# Fitting a minibinder to a PepSY domain

How does a small protein grip a surface where greasy side chains lie among charged ones? Covering hydrocarbon pays, but stripping water from a charge is costly unless a partner replaces it. That is the problem posed by this site on a PepSY domain-containing protein from Siccirubricoccus.

The target sequence, possibly one domain of the protein, is: MRIVLTFLLLLATSALAQEPAWLTPDQVRIVLQARGFTDIEGLERQGNDFVVRQAKRYGTPVRDLRLDAVTGQPREAPLLTEAQAREMLRDRGYTEVTEIGREGDTIHLRAVREGTPTEISIDARTGVVKR

The starting binder, a helical design of 63 residues, is: SILDNVPKMNPEELQQAIQKAAEEAKKKGLSKKEKDIVFGPMLDRAAELGSSALVKLVVKALQ

Computed backbone of the complex, before any changes:
Amino acid sequence: MRIVLTFLLLLATSALAQEPAWLTPDQVRIVLQARGFTDIEGLERQGNDFVVRQAKRYGTPVRDLRLDAVTGQPREAPLLTEAQAREMLRDRGYTEVTEIGREGDTIHLRAVREGTPTEISIDARTGVVKR
Amino acid sequence: SILDNVPKMNPEELQQAIQKAAEEAKKKGLSKKEKDIVFGPMLDRAAELGSSALVKLVVKALQ
Repeated sequence: MRIVLTFLLLLATSALAQEPAWLTPDQVRIVLQARGFTDIEGLERQGNDFVVRQAKRYGTPVRDLRLDAVTGQPREAPLLTEAQAREMLRDRGYTEVTEIGREGDTIHLRAVREGTPTEISIDARTGVVKR
Repeated sequence: SILDNVPKMNPEELQQAIQKAAEEAKKKGLSKKEKDIVFGPMLDRAAELGSSALVKLVVKALQ
């Protein structure tokens, strides 16, 4: 009986160790770099967000960025230009990228990945690809 | 391919896909740019699911 009780306590402890926490500053930096940000300065957490005082995105200066602290996605950032969206998608293995249009904060594009033509939607602020 | 299915994966499927891709990336010695191609879609899906645990797992694979 004591061995079974100890085993159950260990299982409960393991579940609590997986608490949903915010990203660390180092982790957010890596997420940002994967999304085309460089020269990141003044990164710090403010409540449920991270803020970045100054950075560049695909070579263009940006300031006062606000990012989701759970995922590292931009909440307040300039909208991606067509050229920046094309560069971001090329970093993801897409080629022959052509913007079809924009609806609100969604960019619609045509592209090729692994030889297969596809249509993609991305969030113009976060850069997240939806399909 | 597995990457074509990433946008539809649930958290458990995505976790397994990230772990498997991380093992392959390490085994093949992928460059940073090659890792960005492989893990970018997984980072997007982890963020769409709102999971810091999955985002952290992708970040580890990118390092």

All structures here are computed, so every effect on binding is a prediction rather than a measurement. Each step mutates the reference, meaning the best binder so far, and mutations carry forward only when they improve on it.

## 1. What do D44→E and A47→V do?

Binder D44 forms a salt bridge with target R92, touches V128 and hydrogen-bonds to the V129 backbone, while binder A47 rests on target T71 and Q73. Predicted affinity decreases sharply. E44 keeps only the salt bridge, and V47 only Q73, suggesting that the larger side chains spoil a close fit.

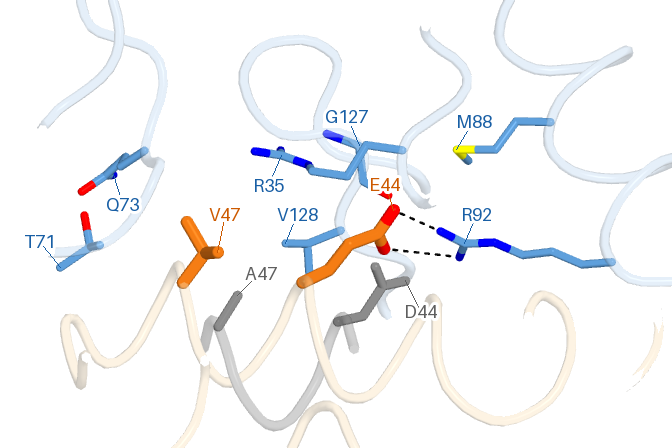
D44→E and A47→V near target T71, Q73, R92 and V128, with old side chains gray, new ones orange and target residues blue. In every panel, a dashed line is a polar contact in that particular model; the text counts only contacts that most of the models share.

## 2. How do D36→Y and A47→Y fare?

Binder D36 grazes target D91 and R92, and binder A47 meets target T71 and Q73. The pair is predicted to be deleterious. Y36 reaches target Q33 and A34, and Y47 adds target R35, but the binder shifts and its D44 loses the backbone hydrogen bond. Making room for the rings may displace better contacts.

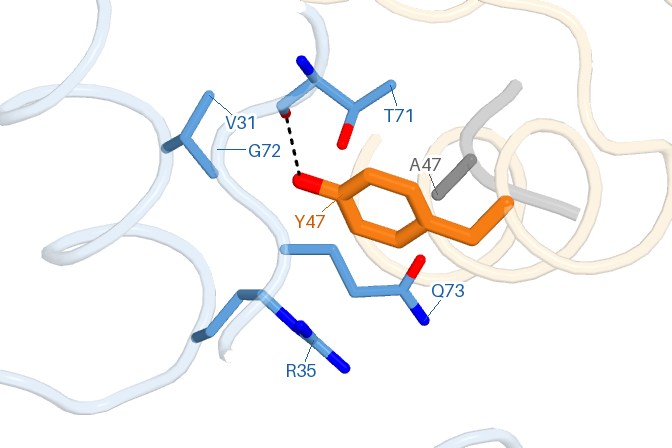
A47→Y beside target R35, T71 and Q73.

## 3. What follows from K20→E and V59→A?

Binder K20 has no lasting contact, whereas V59 lies against target Q27 and I30. Predicted affinity increases, and this design becomes the reference. A59 touches only I30, and E20 finds no partner. A smaller side chain may seat the helix better, though the charge reversal could also contribute.

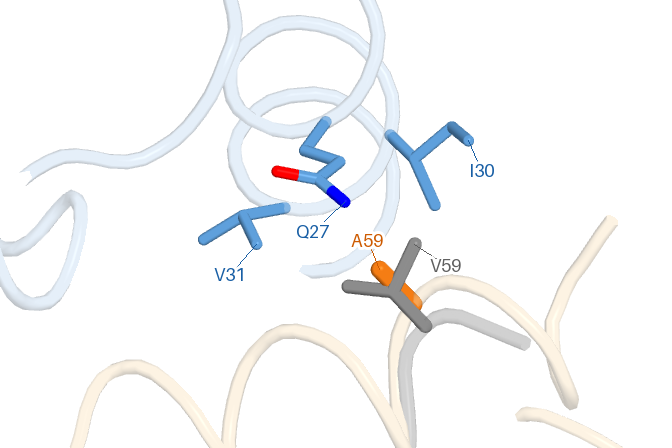
V59→A facing target Q27, I30 and V31.

## 4. What about D4→S and K26→E?

In the reference, binder D4 pairs with target R131, while binder K26 lacks a stable contact. The mutations are predicted to be deleterious. Neither new residue engages the target, and the missing salt bridge is a plausible cause.

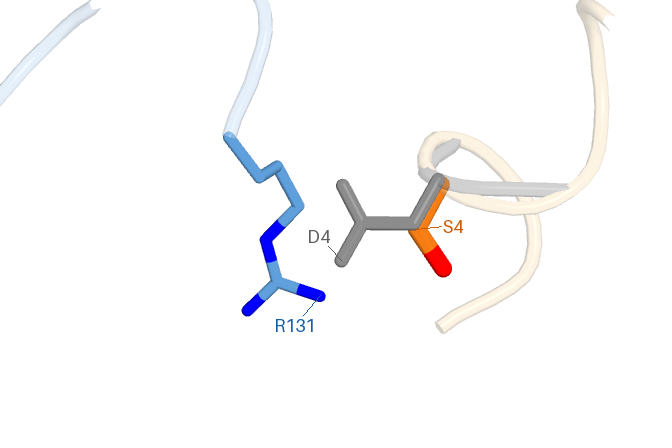
D4→S near target R131, with the old binder overlaid on the new pose.

## 5. What happens with L43→K and V55→Q?

Binder L43 covers target V31, and binder V55 sits on target L23 and T71. Predicted affinity falls steeply. The variant cannot be placed reliably, so its contacts are unknown. Burying a charge and an amide in place of hydrocarbon probably costs too much.

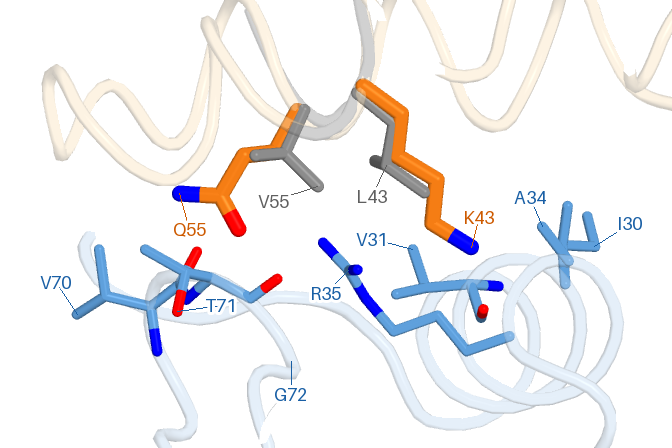
L43→K and V55→Q, overlaid on the earlier pose, near target V31, R35 and T71.

## 6. How does the site take G40→W and L43→W?

Binder G40 just brushes target R92, and binder L43 contacts target V31. The result is predicted to be strongly deleterious. Both tryptophans reach target R35, and W40 also meets target L89 and R92, but binder D4 and D44 lose their bridges to target R131 and R92. The extra packing apparently cannot repay that loss.

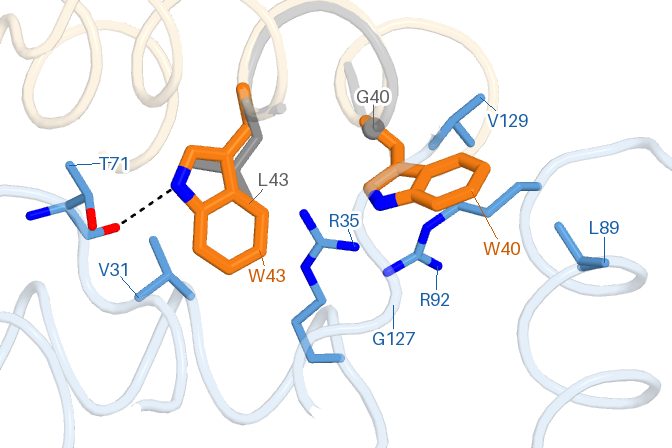
G40→W and L43→W among target V31, R35, L89 and R92.

## 7. Where do D36→K and A59→D lead?

Binder D36 sits near the like charge of target D91, and binder A59 touches target I30. Predicted affinity drops greatly, and no dependable binding arrangement emerges. Lysine ought to suit D91, so suspicion falls on placing aspartate against hydrophobic I30, although neither mutation is tested alone.

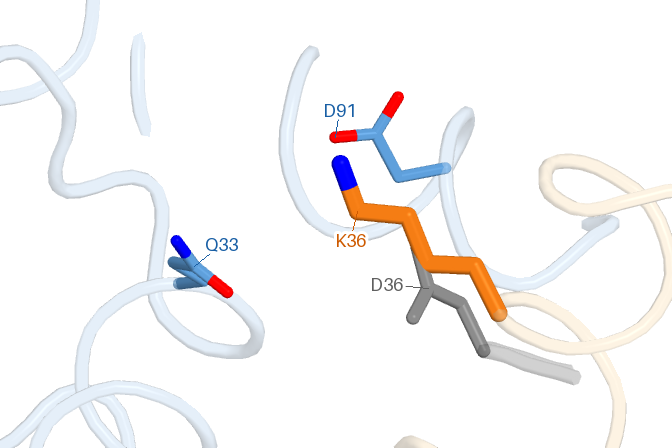
D36→K with target Q33 and D91.

## 8. What comes of I37→Y and L62→V?

Binder I37 lies across target R92 and G93, and binder L62 leans on target I30. These mutations are predicted to be highly deleterious. Both positions keep their partners, and Y37 adds target R113, so the contacts do not explain the decline.

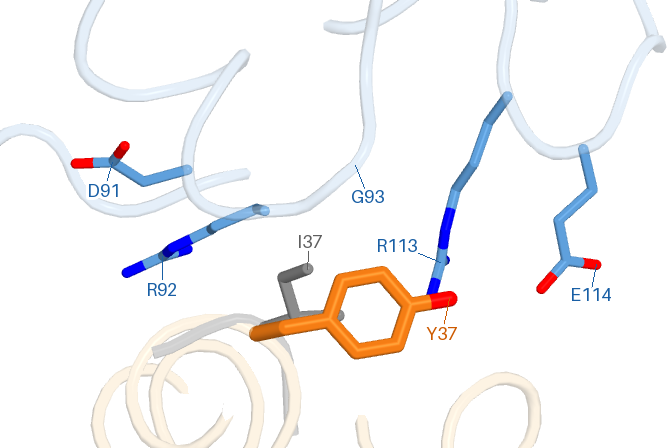
I37→Y beside target R92, G93 and R113.

## 9. How do P41→W and D44→E play out?

Binder P41 skims target R92. Binder D44 now bridges target R35 and R92 while holding V128 and the V129 backbone. A large decrease in predicted affinity follows. W41 spreads over target L89, R92, Y94 and V129, but E44 again retains only salt bridging. Both glutamate variants suggest that length matters here as well as charge.

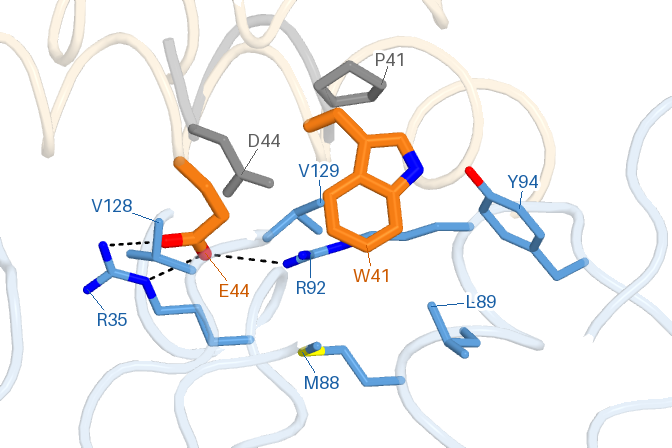
P41→W and D44→E near target R35, R92, Y94 and V129.

## 10. What is the effect of K32→L and L43→Y?

Binder K32 scarcely reaches target Q33, while binder L43 rests on target V31. The combination is predicted to be deleterious. Y43 adds target R35 and a hydrogen bond to the T71 backbone, and L32 has no stable partner. Binder D4 loses its salt bridge, as it does with W43, hinting that a ring here disturbs distant contacts.

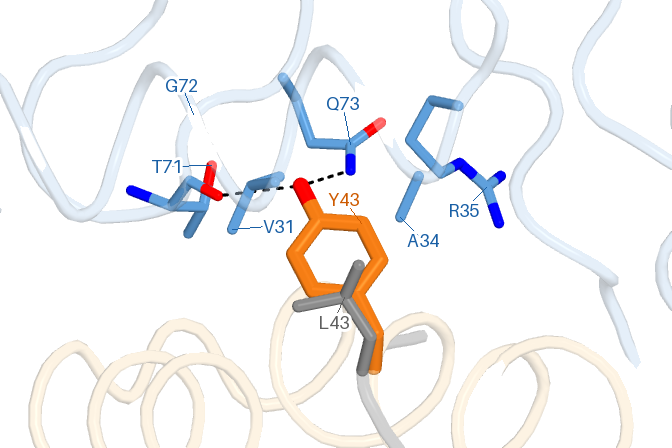
L43→Y against target V31, R35 and T71.

## 11. What do A47→E and S52→M change?

Binder A47 adjoins target T71 and Q73. Binder S52 touches target V70 and hydrogen-bonds to the P20 backbone. Predicted affinity decreases steeply. E47 pairs with target R35, and M52 meets target A21, W22 and V70, but alanine's packing and serine's hydrogen bond vanish. Binder V55 and K56 also lose contacts, so the longer side chains may unseat their neighbors.

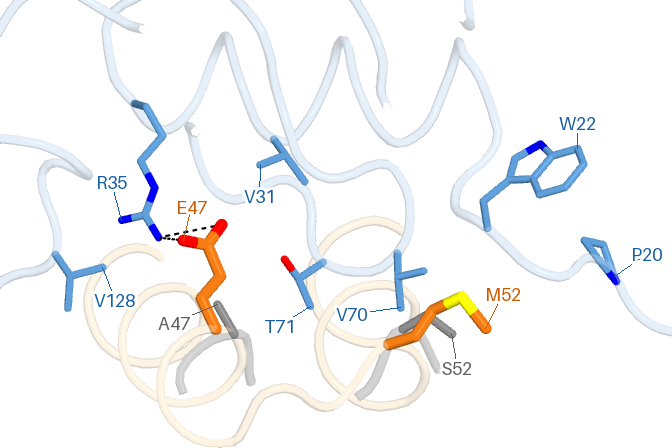
A47→E and S52→M near target W22, R35, V70 and T71.

## 12. How about L30→Y and K60→A?

Neither binder L30, in a loop, nor K60, in the last helix, touches the target consistently. The pair is predicted to be beneficial and enters the reference. The new residues make no lasting contact either, though binder K33 gains a hydrogen bond to the target R90 backbone. The effect is presumably indirect.

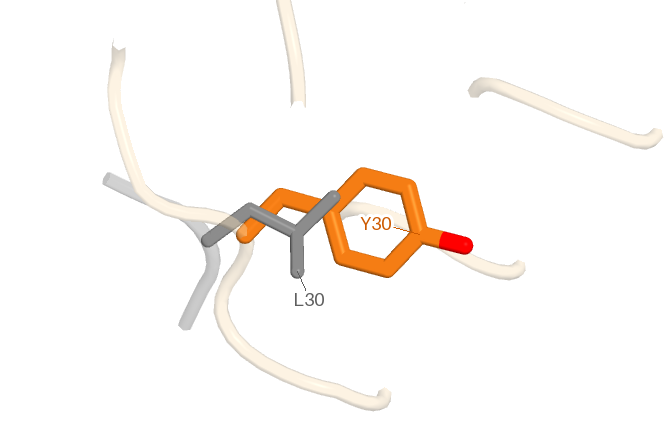
L30→Y, with no target residue close enough to draw.

## 13. What results from D36→L and G50→Y?

Binder D36 remains near acidic target D91, and binder G50 hardly touches target V70 and T71. Predicted affinity rises, and both mutations are kept. L36 settles on target A34 and D91, while Y50 covers target D68, V70 and T71 and hydrogen-bonds to D68. Removing repulsion and covering more surface could each help.

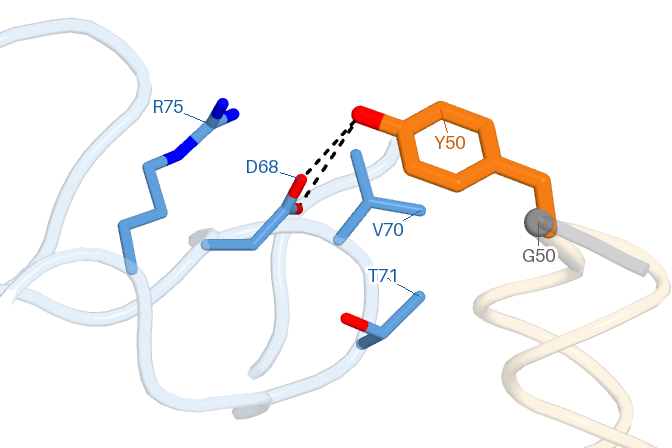
G50→Y beside target D68, V70 and T71.

## 14. How do S52→R and K56→V compare?

Binder S52 now hydrogen-bonds to the target A21 backbone. Binder K56 does likewise with target W22 and lies along L23 and Q27. The exchange is predicted to be neutral, so the reference stands. R52 gains a salt bridge to target E19 and contacts P20 and W22, while V56 keeps only Q27. Gains and losses may cancel.

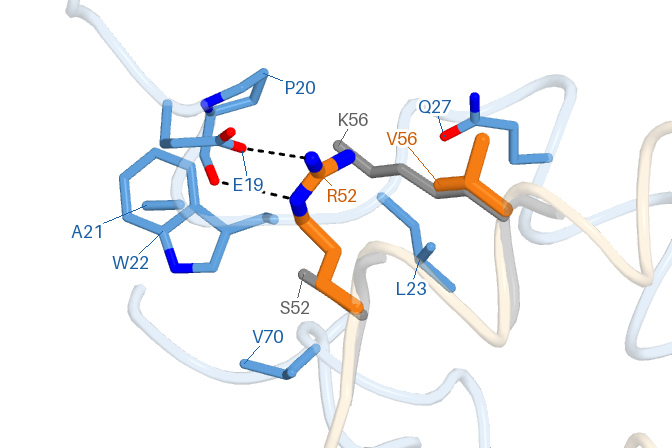
S52→R and K56→V near target E19, P20, W22 and Q27.

## 15. What happens with L36→D and A59→Y?

Binder L36 contacts target A34 and D91, and binder A59 meets target I30. This step is predicted to be strongly deleterious. D36 gives up leucine's packing. Y59 adds target Q27, but binder S52, V55 and Q63 each lose a contact, as though the ring props their helix away.

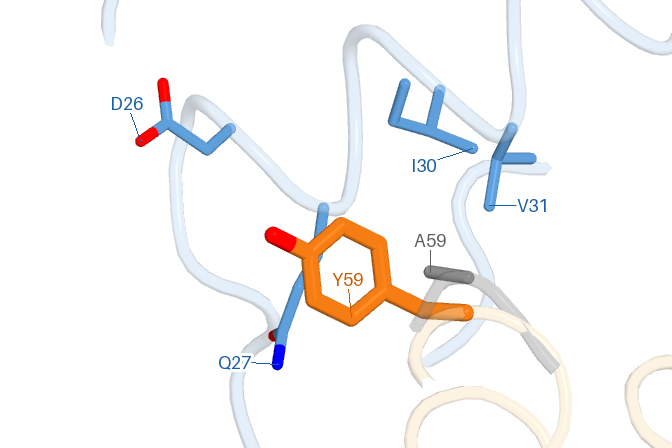
A59→Y facing target Q27, I30 and V31.

## 16. What do K33→E and L36→Y do?

Binder K33 hydrogen-bonds to the target R90 backbone and touches D91, while binder L36 covers target A34 and D91. Predicted affinity is essentially unchanged, and neither mutation is kept. E33 loses the hydrogen bond, but Y36 preserves the packing and bonds to the target Q33 backbone, perhaps compensating.

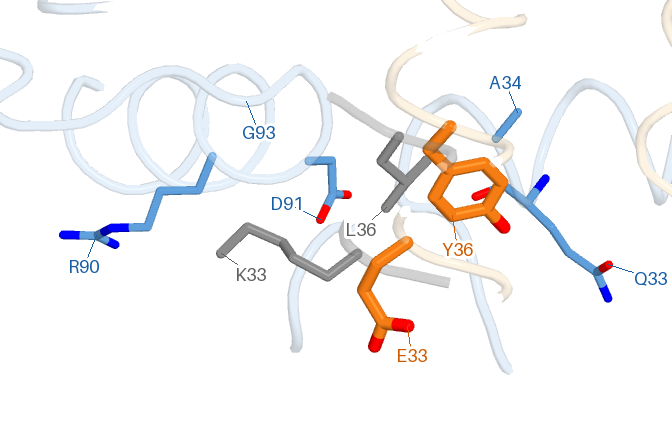
K33→E and L36→Y near target Q33, A34, R90 and D91.

## 17. Where do D4→F and L43→V lead?

Binder D4 now bridges target R113 and R131, and binder L43 spans target V31 and R35. Predicted affinity decreases. F4 touches R113 but cannot pair with its charge, and the shorter V43 reaches only V31. Either loss could be responsible.

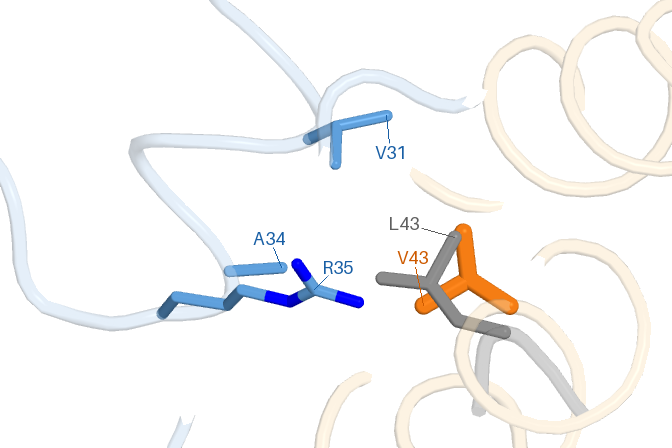
L43→V beside target V31, A34 and R35.

## 18. How do D4→S and A59→F fare?

Binder D4 holds the same two arginines, and binder A59 abuts target I30. The predicted effect is strongly deleterious. S4 forfeits both bridges. F59 touches target L23, Q27, I30 and V31, yet binder L36, D44 and V55 each lose an interaction, again suggesting too much bulk at position 59.

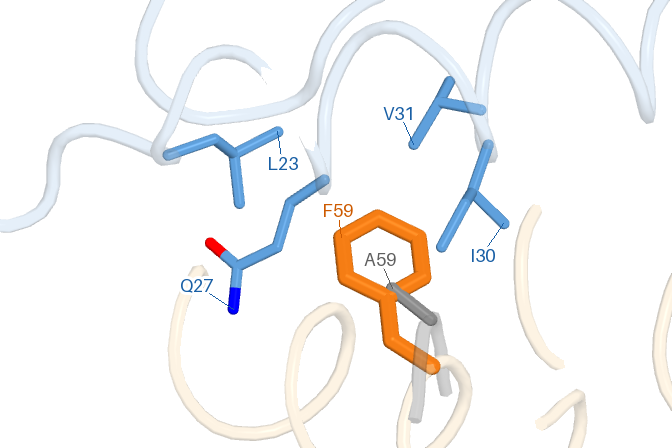
A59→F among target L23, Q27, I30 and V31.

## What does this target want?

The best design comes from step 13 and carries K20→E, L30→Y, D36→L, G50→Y, V59→A and K60→A. It is predicted to bind far better than the start, with a confidently modeled interface.

Its sequence is: SILDNVPKMNPEELQQAIQEAAEEAKKKGYSKKEKLIVFGPMLDRAAELYSSALVKLVAAALQ

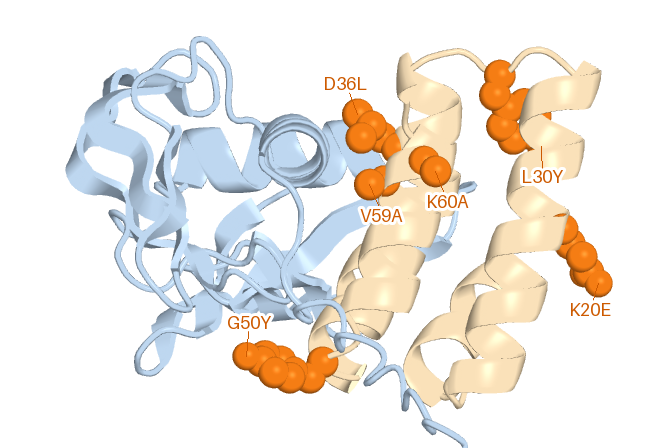
The final complex, with the target pale blue, the binder pale orange and side chains that differ from the start as orange spheres.

Because the mutations come in pairs, preferences at single positions are inferences. The predictions favor binder aspartates facing the target's arginines: D4 for R113 and R131, and D44 for R35 and R92, where it also holds the target V129 backbone.

They favor moderately sized hydrophobic residues at binder I37, L43, V55 and L62, with alanine at 47 and 59. Larger side chains appear to fit elsewhere: tyrosine at binder position 50 beside target D68, and leucine or perhaps tyrosine at 36, rather than an acid, beside target D91.

The predictions argue against lengthening binder D44, putting charges or rings at 43, 47 or 59, and trading established salt bridges or backbone hydrogen bonds for sheer bulk.